Substitutions in a minibinder against a Caudoviricetes Holliday junction resolvase

The target was a Holliday junction resolvase from Caudoviricetes, possibly a single domain of the protein.

Target sequence: MEYIIHVKGMESAPQGSKKHVGNGIMVETSKRLKSWRNQVNLRAKLIVDDIIKEPVEIEVVFWFKRPKLHYLPCGMIRQAAPVYITNKNKGDLDKHCRALLDSLTKSAFADDSQVVSLHAVKKYCETESETGATIKIRTINETNLMGGLS

Starting minibinder: QLTVDPKALEKAAKVLIKDPKKAIKEHKDIFKVAFQIFMIEEGIPLTLENFIVFIAAIMDDMGYSQKEIREFVKKNRPDLEYLYKLIEKELLQ

In silico complex, binder last:
């Protein structure tokens, strides 16, 4: 069985260890992380009726807003603009994955140890309304009985 | 400064769950203001999908199960879309 969760209009926030700074950056990062996790959690609750007990595979695309330099003056995206994010401004991919898994625990599956495969990528999108994530969760062992005896 | 009485929102939500068309007629403005607050606090844009998430968040706070929320949304999606469109029209003016 496969579940698809879309979060749109909000960028993914990385699971941070940003506790060093006072109220400025740390507070805003904490609010973004809280809101991001809440949105993933709520959307998982709308899609998944019963907490998944089987092993799961996850595929995720984290969609980020393009910097202004990617656009021509007319507003079109430059042909040479990159699709993949390699700068440090959006956070490390593994930190985004950690926040995602925490958000899905108890809303899609019981424990993140159930995740046996994770494929993740950070990408730019065309518009702010497309920022967020596309999350695919596939259960294992119930969907392919051709070679099995279950 | 936008505010909504939590008790008034809960009452409006109880009507919405029982009779969506009555809630649209009688409680649209409460949902409009509460949704505006939700969008500001969560940092999310004005969309139907985010309105559905907002309704789900209210039901979750009221103690409804994931299954109950999903079934309510599925059954009543046309009315929820209509309510959203009324709110969207007012907010975009």
């Amino acid at each position: 069985m496969e579940y698809i969760i879309h979060v749109k209009g909000m960028e993914s926030a990385p699971q941070g260890s940003k506790k060093h700074v006072g109220n400025g950056i740390m507070v805003e990062t904490s609010k973004r992380l809280k809101s991001w996790r809440n949105q993933v959690n709520l959307r998982a609750k709308l899609i998944v009726d019963d907490i998944i007990k089987e092993p799961v595979e996850i595929e995720v695309v984290f969609w980020f807003k393009r910097p202004k330099l990617h656009y021509l003056p007319c507003g079109m995206i430059r042909q040479a603009a990159p699709v993949y994010i390699t700068n440090k401004n959006k956070g490390d991919l593994d930190k985004h994955c950690r926040a995602l898994l925490d958000s899905l625990t108890k809303s899609a599956f019981a424990d993140d140890s159930q995740v046996v495969s994770l494929h993740a990528v950070k990408k730019y999108c065309e518009t702010e309304s497309e920022t967020g994530a596309t999350i695919k969760i596939r259960t294992i062992n119930e969907t392919n009985l051709m070679g099995g005896l279950s | 400064q936008l505010t909504v009485d939590p008790k008034a929102l809960e009452k409006a939500a109880k009507v919405l769950i029982k009779d969506p068309k009555k809630a649209i007629k009688e409680h649209k403005d409460i949902f409009k203001v509460a949704f505006q607050i939700f969008m500001i606090e969560e940092g999310i844009p004005l969309t139907l999908e985010n309105f559905i998430v907002f309704i789900a968040a209210i039901m979750d706070d009221m103690g409804y199960s994931q299954k109950e929320i999903r079934e309510f949304v599925k059954k009543n999606r046309p009315d929820l879309e209509y309510l959203y469109k009324l709110i969207e029209k007012e907010l975009l003016q």

All structures and outcomes here were computed rather than measured, with effects on binding inferred from predicted models of the complex.

The first variant was A57H, in binder helix 3, where alanine had rested against the target's L42. The modelled interface deteriorated. The histidine could not be placed with confidence, so its contacts were unknown, though a rigid ring may have been hard to accommodate there.

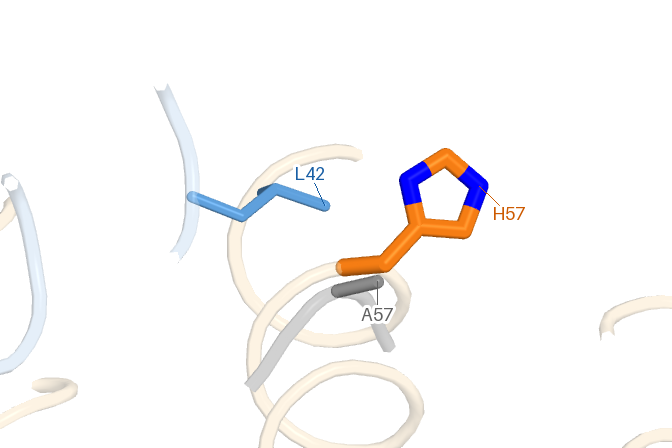
Close-up of A57H beside target L42, with the old side chain in gray, the new one in orange and target residues in blue. Here and below, any dashes link polar atoms that lie close in one sampled model; the description keeps to bonds found in a majority of the models.

A57Q replaced the same alanine, next to target L42, with glutamine. The modelled interface improved, and this variant became the incumbent. Q57 stayed against L42 and added a hydrogen bond to target N38, while binder V73 came into contact with target L46. Unlike histidine, a slender, flexible glutamine could probably lie along the leucine and still reach a polar partner.

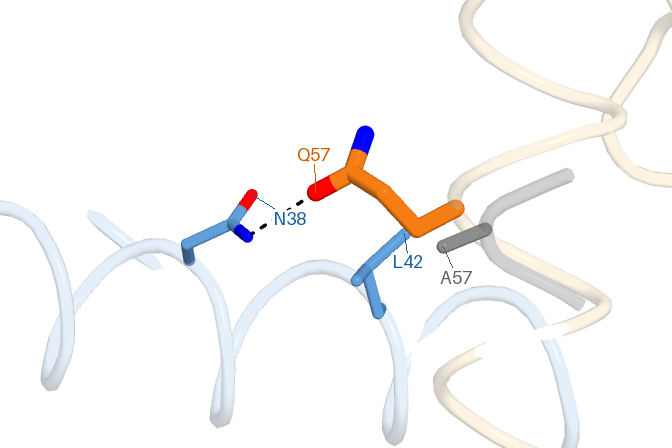
A57Q with target N38 and L42.

E42N shortened and neutralized a glutamate in binder helix 2 that had touched target S35 and hydrogen-bonded to target N38 and Q39. The modelled interface was essentially unchanged, and the incumbent stayed. The asparagine bonded to S35 and Q39 but no longer to N38, and binder I44 and V73 lost contact with target Q39 and L46, respectively. The new bond may have roughly offset these losses.

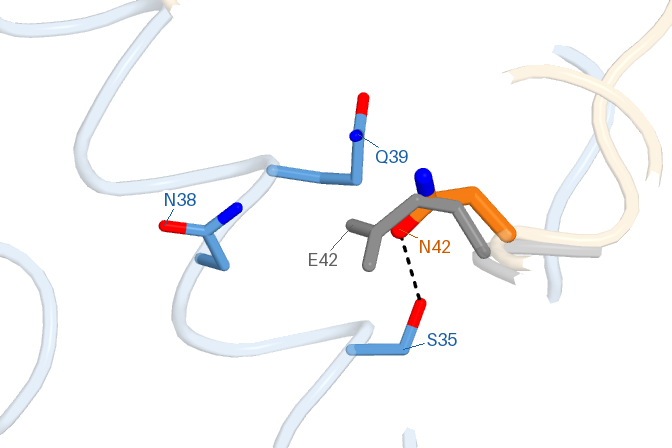
E42N with target S35, N38 and Q39.

E42R put a long, positive side chain in place of that glutamate among target S35, N38 and Q39. This time the modelled interface deteriorated. Arginine gave up all of those contacts and lay against target M10. Binder N50 switched its hydrogen bond from target R43 to Q39, and binder I44 lost touch with Q39. Arginine was probably too long for this polar site, and its charge may have been unwelcome on a lysine-rich target helix.

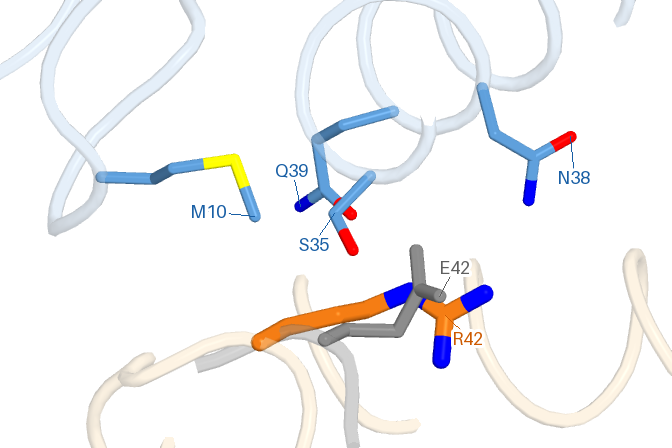
E42R with target M10, S35, N38 and Q39.

F38S removed an aromatic ring from binder helix 2 that had only grazed target Q39. The result was a poorer modelled interface. Serine made no lasting contact with the target, binder E42 traded its bonds to target N38 and Q39 for one to S35, and binder I44 left Q39. A new bond from binder Q66 to the target K45 backbone did not compensate. The ring had apparently helped hold its neighbors in position.

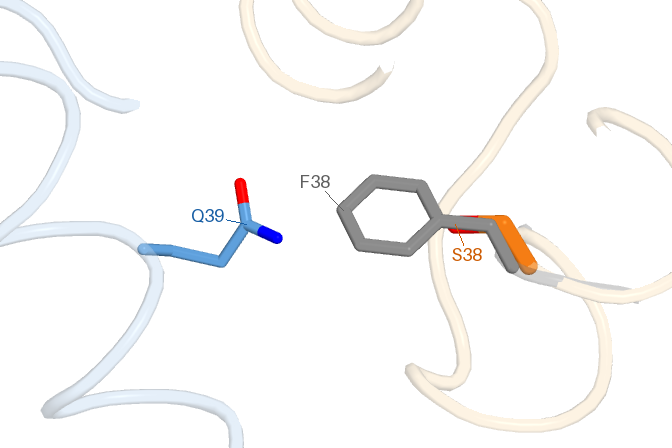
F38S with target Q39.

D60E lengthened the aspartate in binder helix 3 that formed a salt bridge with target K45. It made little difference to the modelled interface and was not carried forward. Glutamate kept the bridge, while binder Q66 gained a bond to the K45 backbone and binder V73 slipped off target L46. The flexible lysine could seemingly pair with an acid of either length.

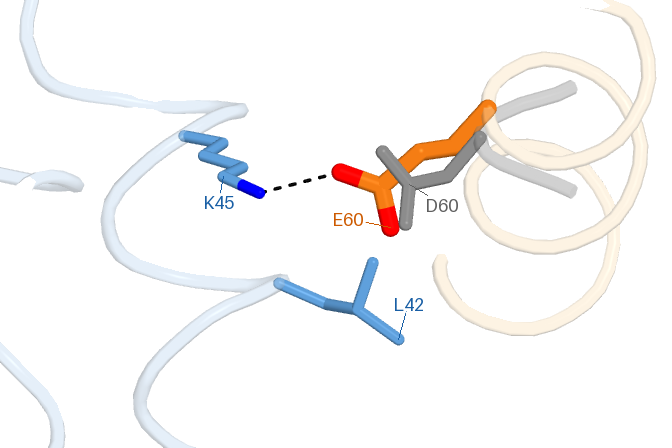
D60E with target L42 and K45.

E42Q exchanged the binder glutamate's carboxylate for an amide at the site formed by target S35, N38 and Q39. The modelled interface improved greatly, and the new incumbent carried A57Q+E42Q. Glutamine had the same partners as glutamate, so the contacts alone did not explain the gain. Plausibly, a neutral amide was less costly to bury and could both donate and accept hydrogen bonds. Asparagine had offered that chemistry too, but apparently lacked the reach.

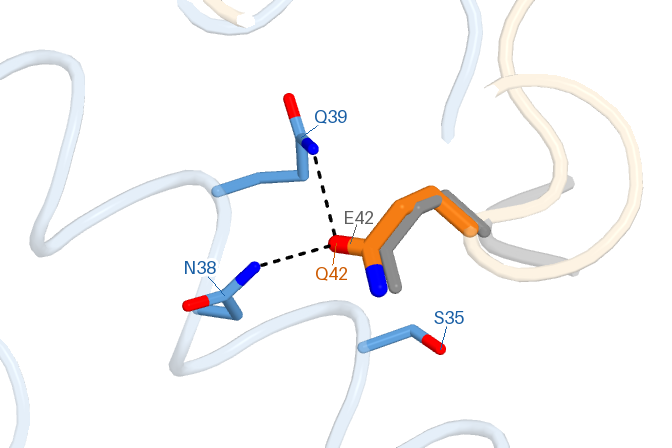
E42Q with target S35, N38 and Q39.

P6G altered a proline in binder helix 1 that had no persistent contact with the target. The modelled interface deteriorated. Glycine made no contact either, leaving no direct explanation, although its flexibility may have loosened the start of the helix.

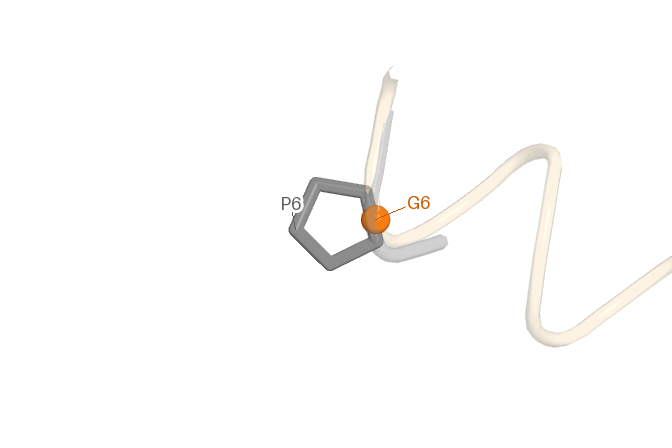
P6G, with no target residue near enough to be drawn.

Q66K changed a glutamine in binder helix 4 that had lain against target K45 and hydrogen-bonded to the backbone of target V48 and S107. A large deterioration of the modelled interface followed. Lysine kept the K45 and V48 contacts, touched target I51 and bonded to the target D49 backbone, but lost S107. Binder R70 gave up its own bonds to the V48 and D49 backbone and shifted toward target K45 and L46. The lysine probably competed with R70 and brought unfavorable positive charge close to K45.

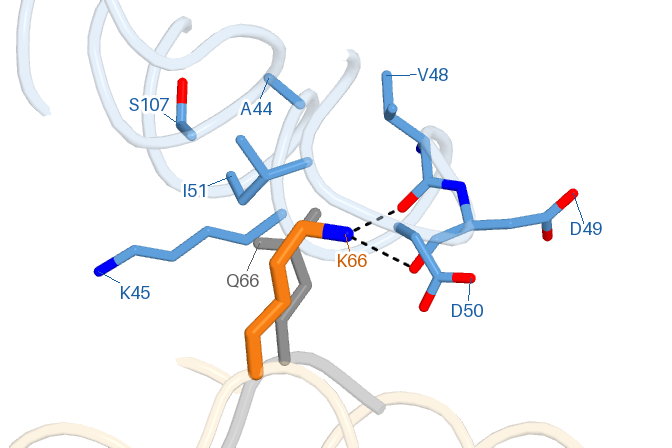
Q66K with target residues including K45, V48, D49, I51 and S107.

I44Y enlarged an isoleucine in the loop after binder helix 2, which had nestled against target M10 and Q39. The modelled interface deteriorated sharply. Tyrosine retained both contacts and added hydrogen bonds to the backbone of target S35 and Q39. However, binder Q42 lost its packing against S35 and its bond to Q39, and the backbone bond to S35 passed from binder E41 to Q42. The ring seemed to intrude on the Q42 site, costing more than its own bonds returned.

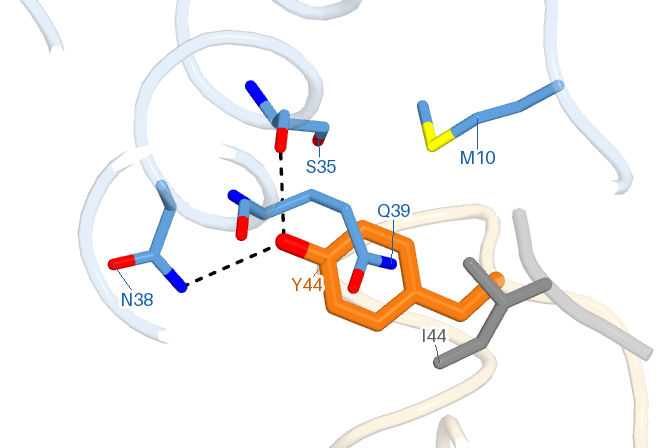
I44Y with target M10, S35, N38 and Q39.

I44Q made the same binder position, beside target M10 and Q39, polar. Here too the modelled interface deteriorated, though less severely. Glutamine stayed against Q39 and bonded to target R43 but left M10. Binder P45 lost contact with target G9, and binder R70 lost its bond to the target V48 backbone while picking up contact with I47. Taken with the tyrosine result, this suggested that a compact hydrophobic residue seated the loop best.

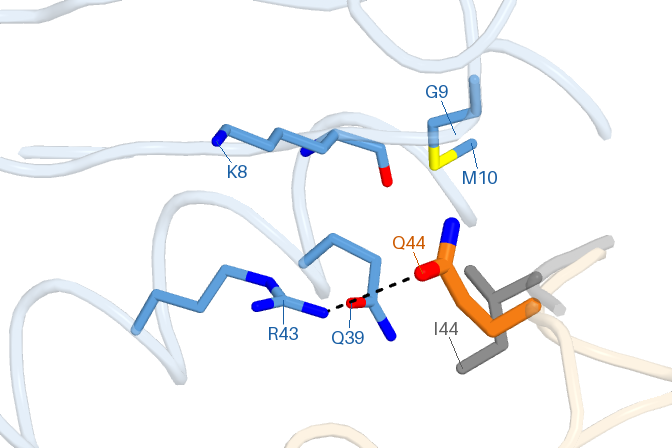
I44Q with target K8, G9, M10, Q39 and R43.

I69M replaced an isoleucine in binder helix 4 that had just brushed target L46. The modelled interface improved, making A57Q+E42Q+I69M the incumbent. Methionine lightly touched target K45 as well as L46, and binder R70 gained contact with target I47. Such modest changes only partly explained the result, but a longer, unbranched side chain may have fitted better along the target helix.

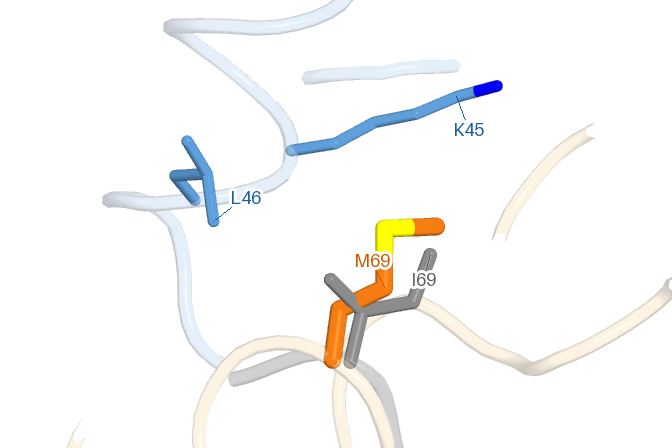
I69M with target K45 and L46.

A56Y put a large ring in binder helix 3 where alanine had sat against target L46. The modelled interface became far worse. Tyrosine still touched L46 without finding another partner, and binder R70 gained a bond to the L46 backbone. No lost contact accounted for the drop, but the ring may have crowded a spot where the helices approached closely.

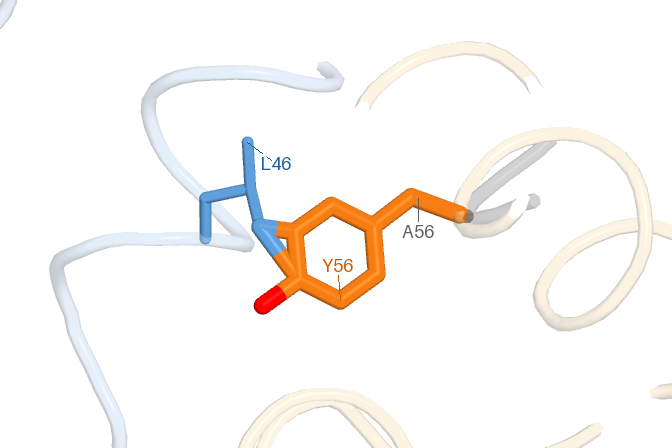
A56Y with target L46.

F38Y added a hydroxyl to the binder phenylalanine, which by then lightly touched target N38, Q39 and L42. With it the modelled interface improved, and the substitution joined the incumbent. Y38 hydrogen-bonded to Q39, while binder D60 settled against target L42 and binder M69 sat more firmly against target K45. Tyrosine likely preserved the support that serine had failed to give, while carrying a hydroxyl far enough to reach Q39.

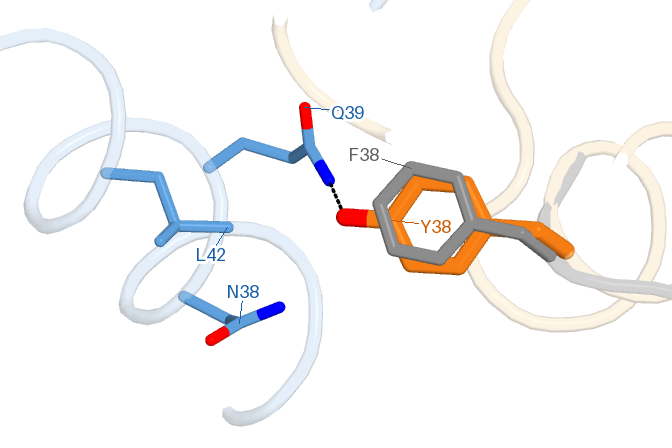
F38Y with target N38, Q39 and L42.

Q66I placed a branched hydrophobic residue where the binder's glutamine had touched target K45 and bonded to the backbone of target V48 and S107. The modelled interface deteriorated severely. Isoleucine kept only the K45 contact, and binder Q42 and D60 lost their packing against target S35 and L42, respectively. As with lysine, the link to S107 vanished, suggesting that a neutral amide spanning both backbone sites was important.

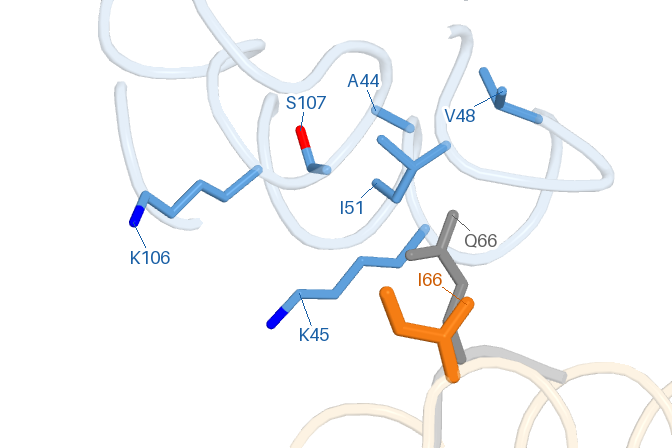
Q66I with target residues including K45, V48 and S107.

V33K introduced a charge in binder helix 2, at a valine with no regular target contact. The modelled interface held about level, and the incumbent was retained. Lysine did not engage the target either, which probably explained the indifference.

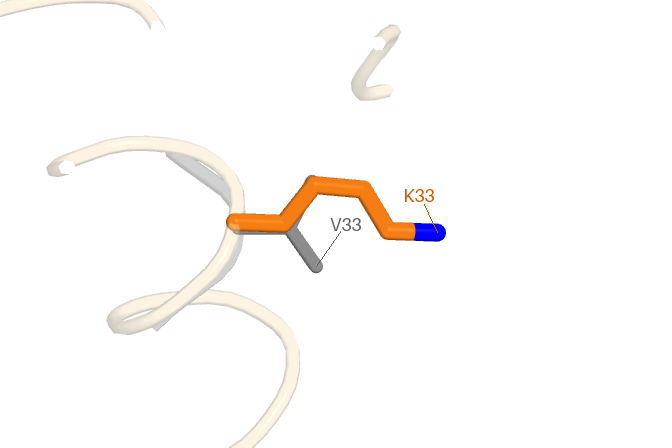
V33K, with no target residue close enough to be drawn.

The best design overall carried F38Y+E42Q+A57Q+I69M. Its modelled interface was far better than that of the starting design and was predicted with confidence.

Final minibinder: QLTVDPKALEKAAKVLIKDPKKAIKEHKDIFKVAFQIYMIEQGIPLTLENFIVFIAQIMDDMGYSQKEMREFVKKNRPDLEYLYKLIEKELLQ

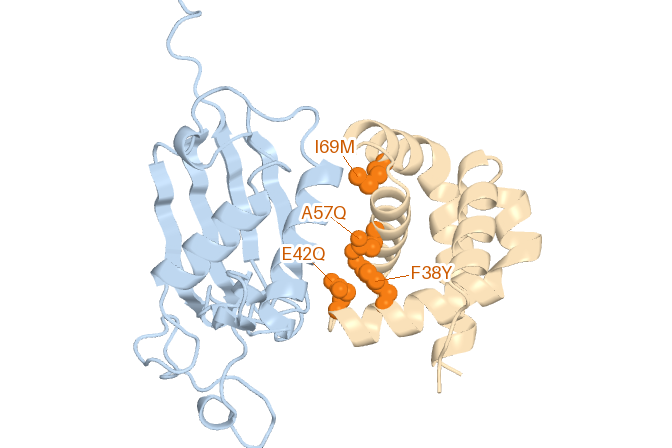
The whole final complex, with the target in pale blue, the binder in pale orange and side chains that differ from the start as orange spheres.

The predictions favored a binder that followed the target helix from S35 to I47 and gripped the loops beside it. Target S35, N38 and Q39 were best met by neutral hydrogen-bonding side chains with enough reach: glutamine at binder positions 42 and 57, and tyrosine at 38. Around target L42, K45 and L46, the models preferred a small residue at binder 56 and methionine at 69, and accepted either acid at 60. They favored a compact isoleucine at binder 44 against target M10, and glutamine at 66 to bond with the target backbone at V48 and S107. Binder P45, N50, V53 and R70 were never varied, but contributed contacts with target G9, R43, L42 and D49, respectively.

In the binder, the predictions argued against rings at 44, 56 and 57, positive charge at 42 and 66, a polar residue at 44, a hydrophobic one at 66, and loss of the ring at 38 or the proline at 6. A new hydrogen bond tended to help the modelled interface only when the surrounding contacts survived.